Editing a nanobody against a MoaD family protein

The surface this nanobody covered, on a MoaD family protein from Eubacteriales, was a helical face with a short stretch of strand on one side and a glycine-containing loop on the other. It offered a mix of charged side chains, small hydrophobic patches and exposed backbone. Nothing here was measured in a lab: the structures and the effect of every edit were computed.

Target sequence: MRNSRSWVCKMPRGGWLGMMGLNEGKDSMVTISVVFQGNYRLLTGQGRVEIQLPQGSSVNDLIAYLADRYGGDLRDQLIDPGTGKVWSLMALAVNGKILNSVEKFSLILKTGDEVLFLPPALGG

Starting nanobody: QVQLQESGGGLVQAGGSLRLSCAASGGTFSINIMAWFRQAPGKAREFAAGIRWVTGITDYEDSVKGRFTISRDNAKNTMYLQMNSLKPEDTAVYYCAADDSLYRLKDLTEDTVAYWGKGTQVTVSS

Backbone model:
């Protein structure tokens, strides 16, 4: 049997250690549905993806995860390279509610949450 | 104010191992990233390993990949660096670093990091 590292989604509990740092305590996970519309769909090659993050993860943590996973073109759309923070005019929806203030990106995500990445509606 | 306290440094023979710890305390934590930097004699302080605090995603400078393992204990607000197969060129002061940005881990520099520890000396003899 080959190394199970080639199939991350089949790994046993705790089998994320090659992708994540070791944690001496156990983490429970939440599953988030991420929807990419407009240019985001083109940049990621996906319209929808399921993402697992540790319990306690925020919208900001999701954004960092997506930027790491999909690379520089998506990163540049999400994160201001001058500040290392989410662009101040970034907007997205969580369960149909628009979050258009960066203070709201500290919102903690839960299993079943849907996060929709919207292209700018106001030309921003 | 975030305060960072390193421990675990010392003298070790080439091929040996050390485990560094960095305890974070004080202040309001809005920290997204913790990292280890190192400064060899006569050189600039450089990124060695980093971790996104909540998700646990890690990255490493190429010369330490496979030999160093960064980890964390969220309950203790403590980061660790397990250093194996140490070489004389690993001799440096190792600094704990923390930051509240979403930069790529490898893009962290001395100039972008918000908080520093005092450093702990690691010396690897031939």
């Amino acid at each position: 049997m080959r190394n199970s590292r080639s199939w991350v989604c089949k790994m046993p509990r705790g089998g994320w250690l090659g992708m994540m740092g070791l944690n001496e305590g156990k983490d429970s996970m939440v599953t988030i549905s991420v929807v990419f519309q407009g240019n985001y769909r083109l940049l990621t090659g996906q319209g929808r993806v399921e993402i697992q993050l540790p319990q306690g993860s925020s919208v900001n943590d999701l954004i960092a995860y997506l930027a790491d996973r999909y690379g520089g073109d998506l990163r540049d759309q999400l994160i201001d390279p001058g500040t290392g923070k989410v662009w101040s005019l970034m907007a997205l929806a969580v369960n149909g509610k628009i979050l258009n203030s960066v203070e709201k990106f500290s919102l903690i995500l839960k299993t079943g949450d849907e996060v929709l990445f919207l292209p700018p509606a106001l030309g921003g | 104010q975030v305060q960072l306290q390193e421990s675990g440094g010392g003298l070790v023979q080439a091929g040996g191992s050390l485990r560094l710890s960095c305890a974070a305390s004080g202040g309001t934590f809005s920290i997204n990233i913790m990292a280890w930097f190192r400064q060899a004699p006569g050189k600039a302080r450089e990124f060695a390993a980093g971790i996104r605090w909540v998700t646990g995603i890690t990255d490493y400078e190429d010369s330490v990949k496979g030999r160093f393992t960064i980890s964390r204990d969220n309950a203790k607000n403590t980061m660790y660096l397990q250093m194996n197969s140490l070489k004389p060129e690993d001799t440096a002061v190792y600094y704990c670093a923390a930051d509240d940005s979403l930069y790529r881990l490898k893009d962290l520099t001395e100039d972008t990091v918000a908080y520093w520890g005092k450093g702990t000396q690691v010396t690897v003899s031939s």

Residues are numbered sequentially along each chain, without an antibody numbering scheme. In the starting model, the binder's CDR2 placed Arg52 against target Ala64, in a salt bridge with Asp68 and near the like-charged Arg75. Binder Val54 rested on target Ser57 and Asp61, and binder Thr55 on target Pro54. CDR3, from Asp100 to Arg104, covered target Arg75 and the loop from Ile79 to Lys85. Each variant was built on and compared with the baseline, meaning the best design up to that point.

What changing binder Gly56 to Phe did to predicted binding was leave it about as it was. This CDR2 glycine had only grazed target Met20, and the phenylalanine, in a shifted pose, only grazed target Pro54. The ring apparently found nowhere to bury itself, and the edit was not kept.

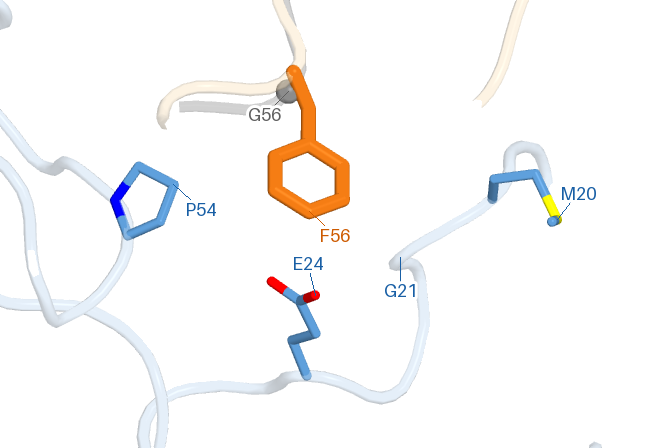
Binder Gly56 to Phe, with the old side chain in gray, the new one in orange, and target Met20, Gly21, Glu24 and Pro54 in blue. Here and below, any dashes link polar atoms that lie close in one sampled model; the text follows the consensus of the predictions, so the two can differ.

Let's talk about binder Ser101 to Tyr. It was predicted to hurt binding badly. The small CDR3 serine had sat against target Gly84, whereas the tyrosine variant could not be placed reliably on the target. A large ring may not have fitted so close to the loop's backbone, though there was no trustworthy structure to confirm that. The serine stayed.

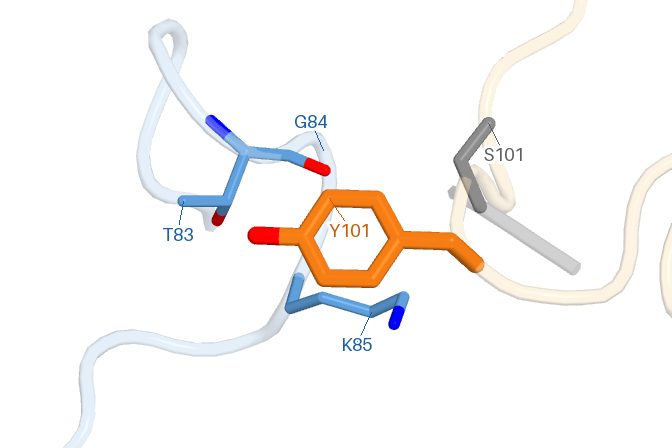
Binder Ser101 to Tyr, laid onto the earlier design's pose beside target Thr83, Gly84 and Lys85.

With binder Leu102 changed to Met, the complex was predicted to be less stable. The leucine had packed against target Ile79 while its backbone hydrogen-bonded to target Arg75 and the backbone of Gly84. Methionine kept all of that in a shifted pose and also reached target Asn60, Ala64 and Val86, so the contacts alone did not explain the loss. Possibly the more flexible side chain filled the site less snugly than branched leucine. The edit was dropped.

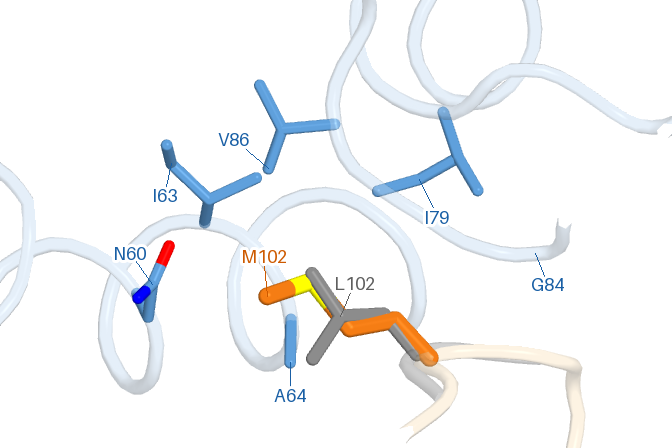
Binder Leu102 to Met among target Asn60, Ile63, Ala64, Ile79, Gly84 and Val86.

The modeling suggested that binder Thr55 to Asn together with Arg104 to Ser greatly loosened binding relative to the baseline. The threonine had leaned on target Pro54 and the arginine on target Arg75, and with both replaced no dependable binding arrangement emerged. Losing the threonine's methyl group or the arginine's long chain could each have cost packing, but the pair did not separate those effects. Neither edit was kept.

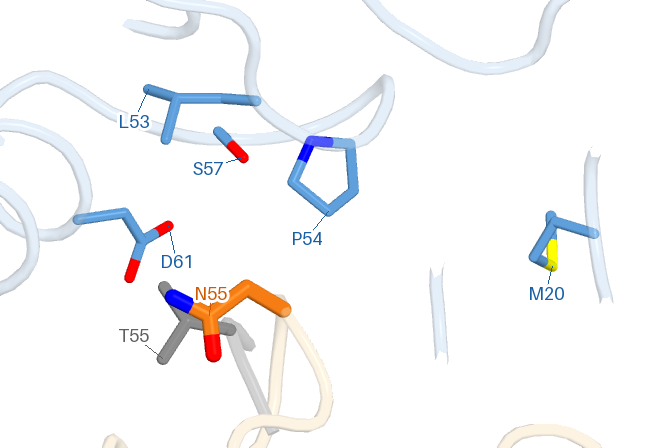
Binder Thr55 to Asn, with target Met20, Leu53, Pro54, Ser57 and Asp61.

Were binder Asp100 to Met adopted, the target was expected to be held more weakly. The aspartate had formed a salt bridge with target Lys85. Methionine made no lasting contact with the target, and the pose moved. The likely cause was the loss of a charge pair with no hydrophobic packing in return, so the aspartate remained.

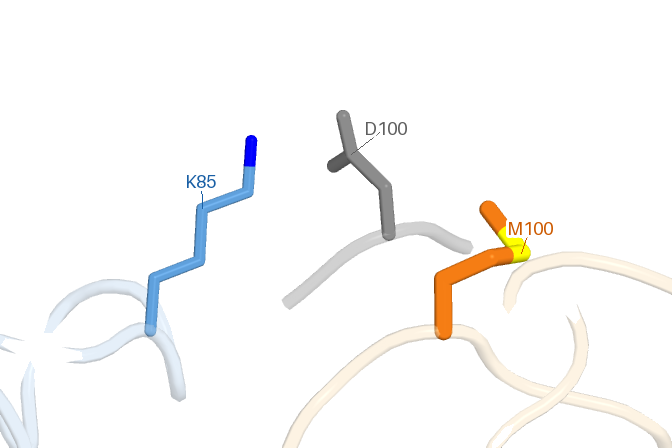
Binder Asp100 to Met beside target Lys85.

What binder Tyr103 to Trp did to modeled binding was weaken it sharply. The tyrosine had lain against target Pro81, Thr83 and Gly84 and hydrogen-bonded to the backbone of Pro81, Gly82 and Gly84. Tryptophan preserved the packing in a shifted pose but made none of those bonds. This suggested that the target loop needed a well-placed polar group more than a larger aromatic surface. The baseline stood.

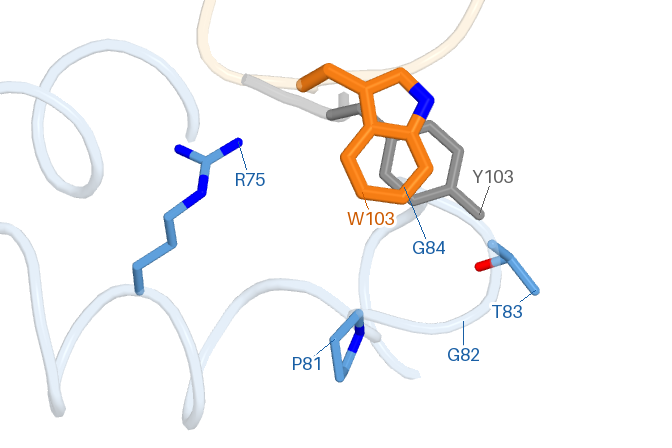
Binder Tyr103 to Trp, with target Arg75 and the loop from Pro81 to Gly84.

Now consider binder Arg104 to Ile. It hurt predicted binding a great deal. Isoleucine still touched target Arg75, as the arginine had, but the binder moved and the backbone of its Leu102 lost the hydrogen bond to Arg75. Binder Arg52 also ended up away from that like charge, which evidently did not compensate. The shorter, beta-branched side chain may have disturbed how CDR3 was seated, and it was not carried forward.

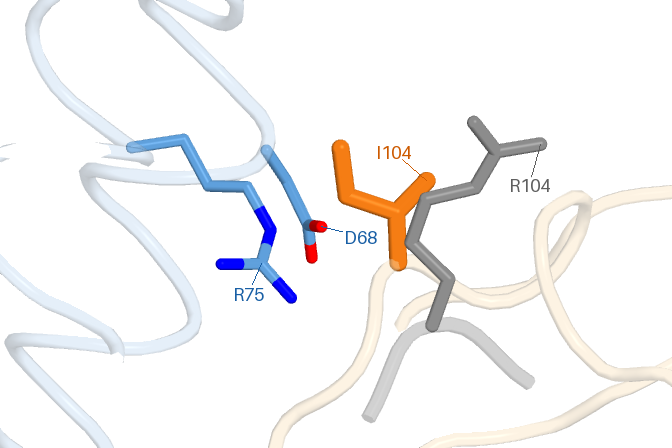
Binder Arg104 to Ile near target Asp68 and Arg75.

Once the binder acquired Thr58 to Val, the computed complex was about as stable as before. This CDR2 threonine had only brushed target Met20, and the valine had no consistent contact after the pose shifted. Swapping a hydroxyl for a methyl probably mattered little so far out on the rim. The baseline kept its threonine.

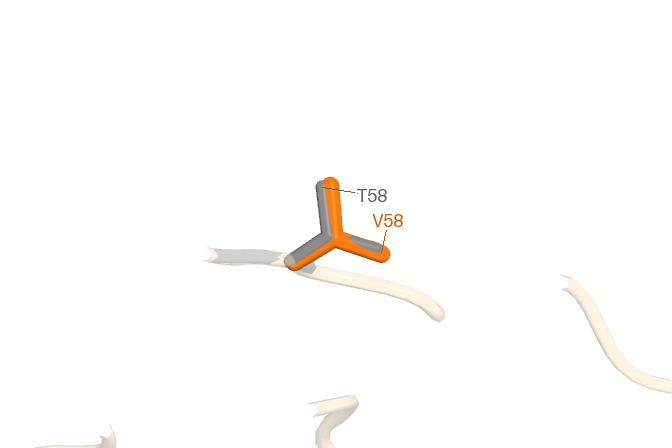
Binder Thr58 to Val, with the old binder laid onto the new pose and no target residue near enough to draw.

The modeling indicated that binder Gly56 to Pro loosened binding severely. The glycine's contact with target Met20 had been marginal, yet the proline variant had no reliable placement at all. Since phenylalanine had been tolerated here, bulk was an unlikely explanation. More plausibly, proline's constrained backbone did not suit the shape of the CDR2 turn. The glycine stayed.

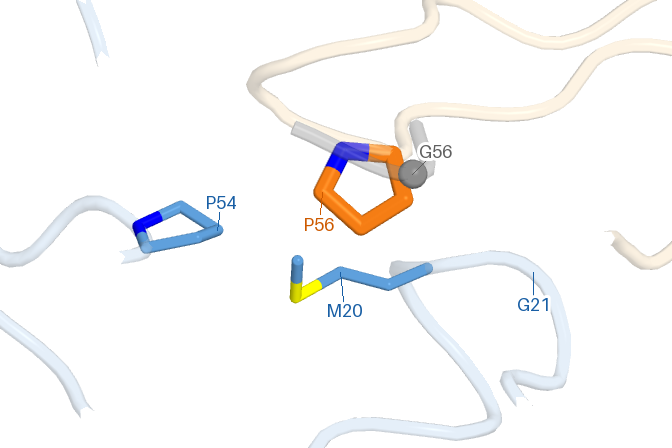
Binder Gly56 to Pro, laid onto the earlier design's pose near target Met20, Gly21 and Pro54.

With binder Tyr103 changed to Arg, the target was predicted to be held more tightly. In place of the tyrosine's broader set of loop contacts, arginine hydrogen-bonded to the backbone of target Gly82 and packed against Gly84. The pose shifted, and binder Leu102 gained packing against target Asn60. Unlike tryptophan, the flexible arginine still delivered a hydrogen-bond donor to the loop backbone, and it may have let the rest of CDR3 settle better. This variant became the baseline.

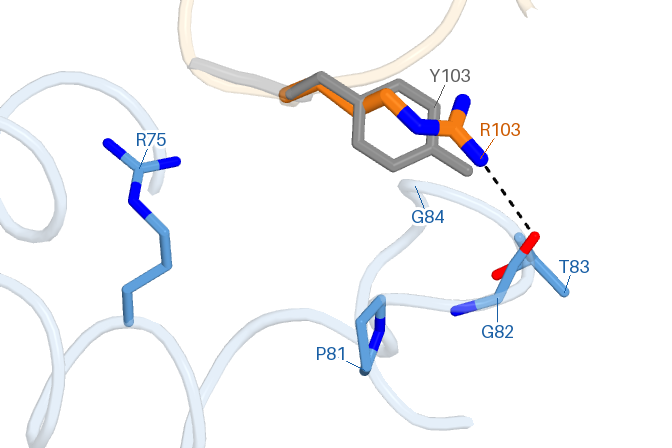
Binder Tyr103 to Arg, with target Arg75, Pro81, Gly82, Thr83 and Gly84.

What binder Phe29 to Asp and Ile57 to Thr did together was strengthen predicted binding. Position 29, in CDR1, had no stable target contact before or after. In CDR2, Ile57 had skimmed target Tyr65 and Asp68, while the threonine skimmed only Asp68. These contacts did not account for the gain. Both edits replaced hydrophobic residues with polar ones and the pose moved, so an indirect effect on the loops was possible, but neither edit could be credited alone. Both were carried forward.

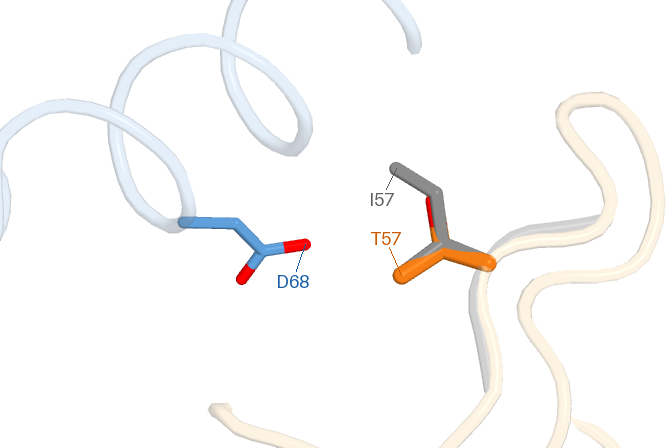
Binder Ile57 to Thr near target Asp68, with the old binder laid onto the new pose.

Let's turn to binder Thr55 to Leu. It helped binding in the prediction. The threonine had rested on target Pro54 in the strand, whereas leucine, in a shifted pose, lay against Asp61 and Tyr65 on the target helix. Its longer nonpolar side chain probably reached a better packing surface, since a tyrosine ring makes a good partner for leucine. The edit joined the baseline.

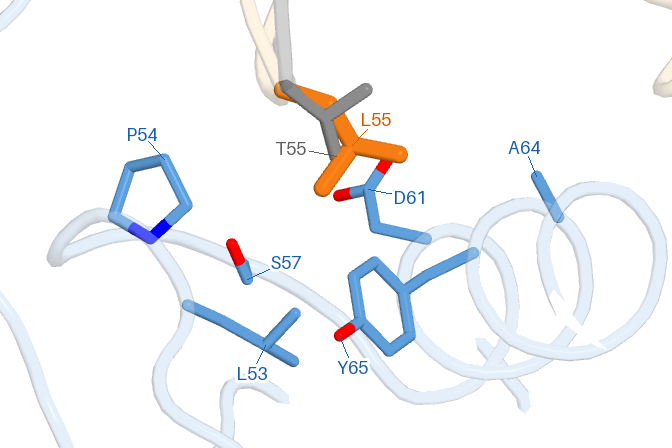
Binder Thr55 to Leu among target Leu53, Pro54, Ser57, Asp61, Ala64 and Tyr65.

When the binder took on Ser101 to Leu and Leu102 to Val, the complex was predicted to be less stable. Leu101 kept the serine's contact with target Gly84 and added Lys85. By then binder Leu102 had been nestled against target Asn60, Ile63 and Ile79. Valine lost Ile63 and the backbone hydrogen bond to target Arg75, although it touched Lys85 and kept the bond to Gly84. As the pose moved, binder Arg103 traded its bond to target Gly82 for a backbone-to-backbone one with Gly84. Valine may have been too short for the site, but the added bulk at 101 could also have contributed. Both edits were dropped.

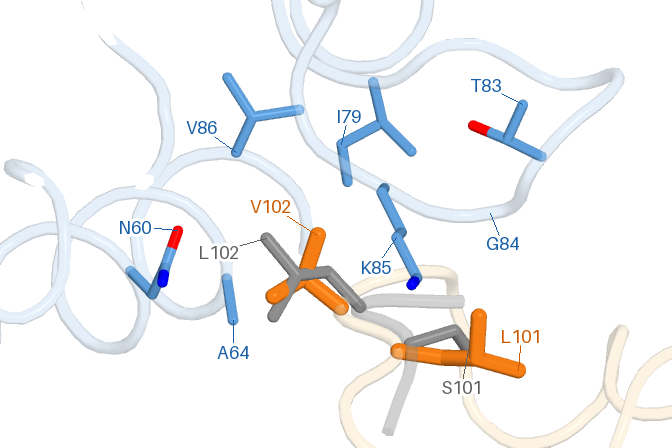
Binder Ser101 to Leu and Leu102 to Val, with target Asn60, Ala64, Ile79 and Thr83 through Val86.

The modeled complex suggested that binder Ile51 to Val with Ser101 to Asn left binding essentially unchanged. Neither residue at 51 engaged the target steadily, and asparagine met target Gly84 more lightly than serine had. In the shifted pose, binder Leu102 picked up target Lys85, and binder Arg104 no longer held its charge near target Arg75. Small gains and losses may have cancelled, and the baseline stayed as it was.

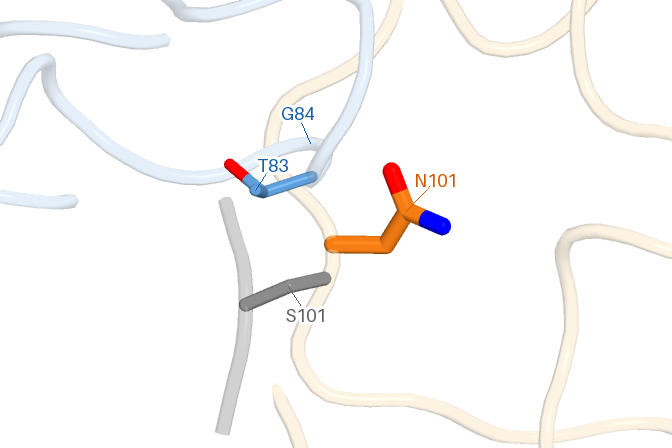
Binder Ser101 to Asn beside target Thr83 and Gly84.

Were binder Ile51 to Leu adopted, the target was expected to be held about equally tightly. The pose shifted, but neither side chain made a persistent target contact. Position 51 probably served the nanobody's own structure, where similar aliphatic residues could stand in for one another. The edit was not kept.

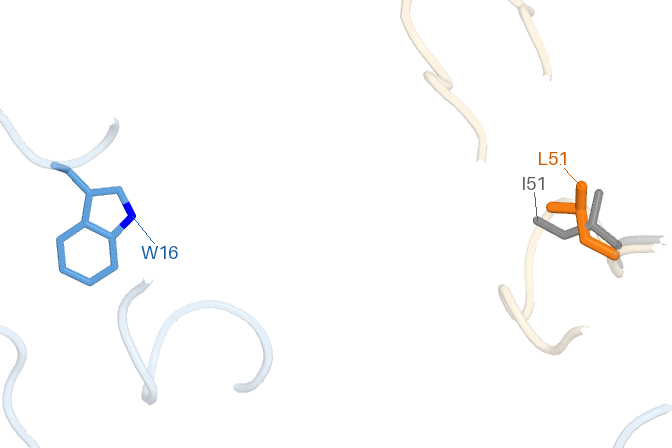
Binder Ile51 to Leu, with target Trp16.

The best design overall carried Phe29 to Asp, Thr55 to Leu, Ile57 to Thr and Tyr103 to Arg. It was predicted to bind far better than the starting nanobody, and its interface was modeled with confidence.

Final sequence: QVQLQESGGGLVQAGGSLRLSCAASGGTDSINIMAWFRQAPGKAREFAAGIRWVLGTTDYEDSVKGRFTISRDNAKNTMYLQMNSLKPEDTAVYYCAADDSLRRLKDLTEDTVAYWGKGTQVTVSS

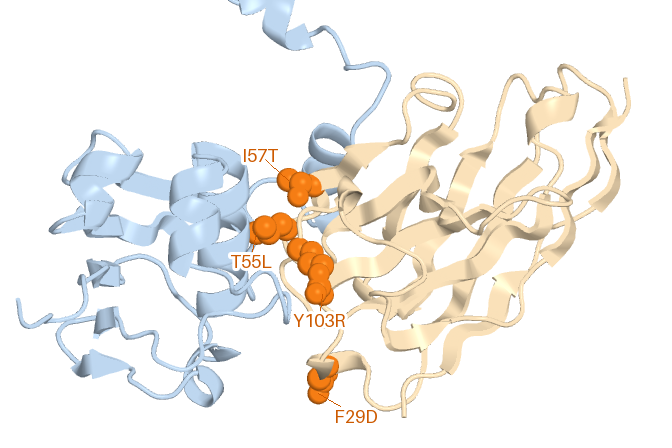
The whole final complex, with the target in pale blue, the binder in pale orange and the side chains that differ from the start as orange spheres.

For this target, the predictions favored a binder that met the loop with polar groups and the helix with aliphatic packing. In CDR3, that meant an acidic residue at 100 for target Lys85 and a small residue at 101 against Gly84. Leucine was preferred at 102, where it packed against target Asn60, Ile63 and Ile79 while its backbone bonded to Arg75 and Gly84. Position 103 did best with a flexible hydrogen-bond donor, and in the final model its arginine reached the backbone of target Pro81, Gly82 and Thr83. Arginine was also favored at 104, lying along target Arg75 despite the like charge.

In CDR2, the predictions favored leucine at 55 against target Asp61 and Tyr65. Binder Arg52 and Val54 held the same contacts in the final model as at the start, but were never edited. Polar residues at binder positions 29 and 57 helped as a pair, while conservative edits at 51 and 58 made little difference. The predictions argued against proline at 56, a large ring at 101, methionine at 100 or 102, isoleucine at 104, and a side chain at 103 that covered the target loop without hydrogen-bonding to it.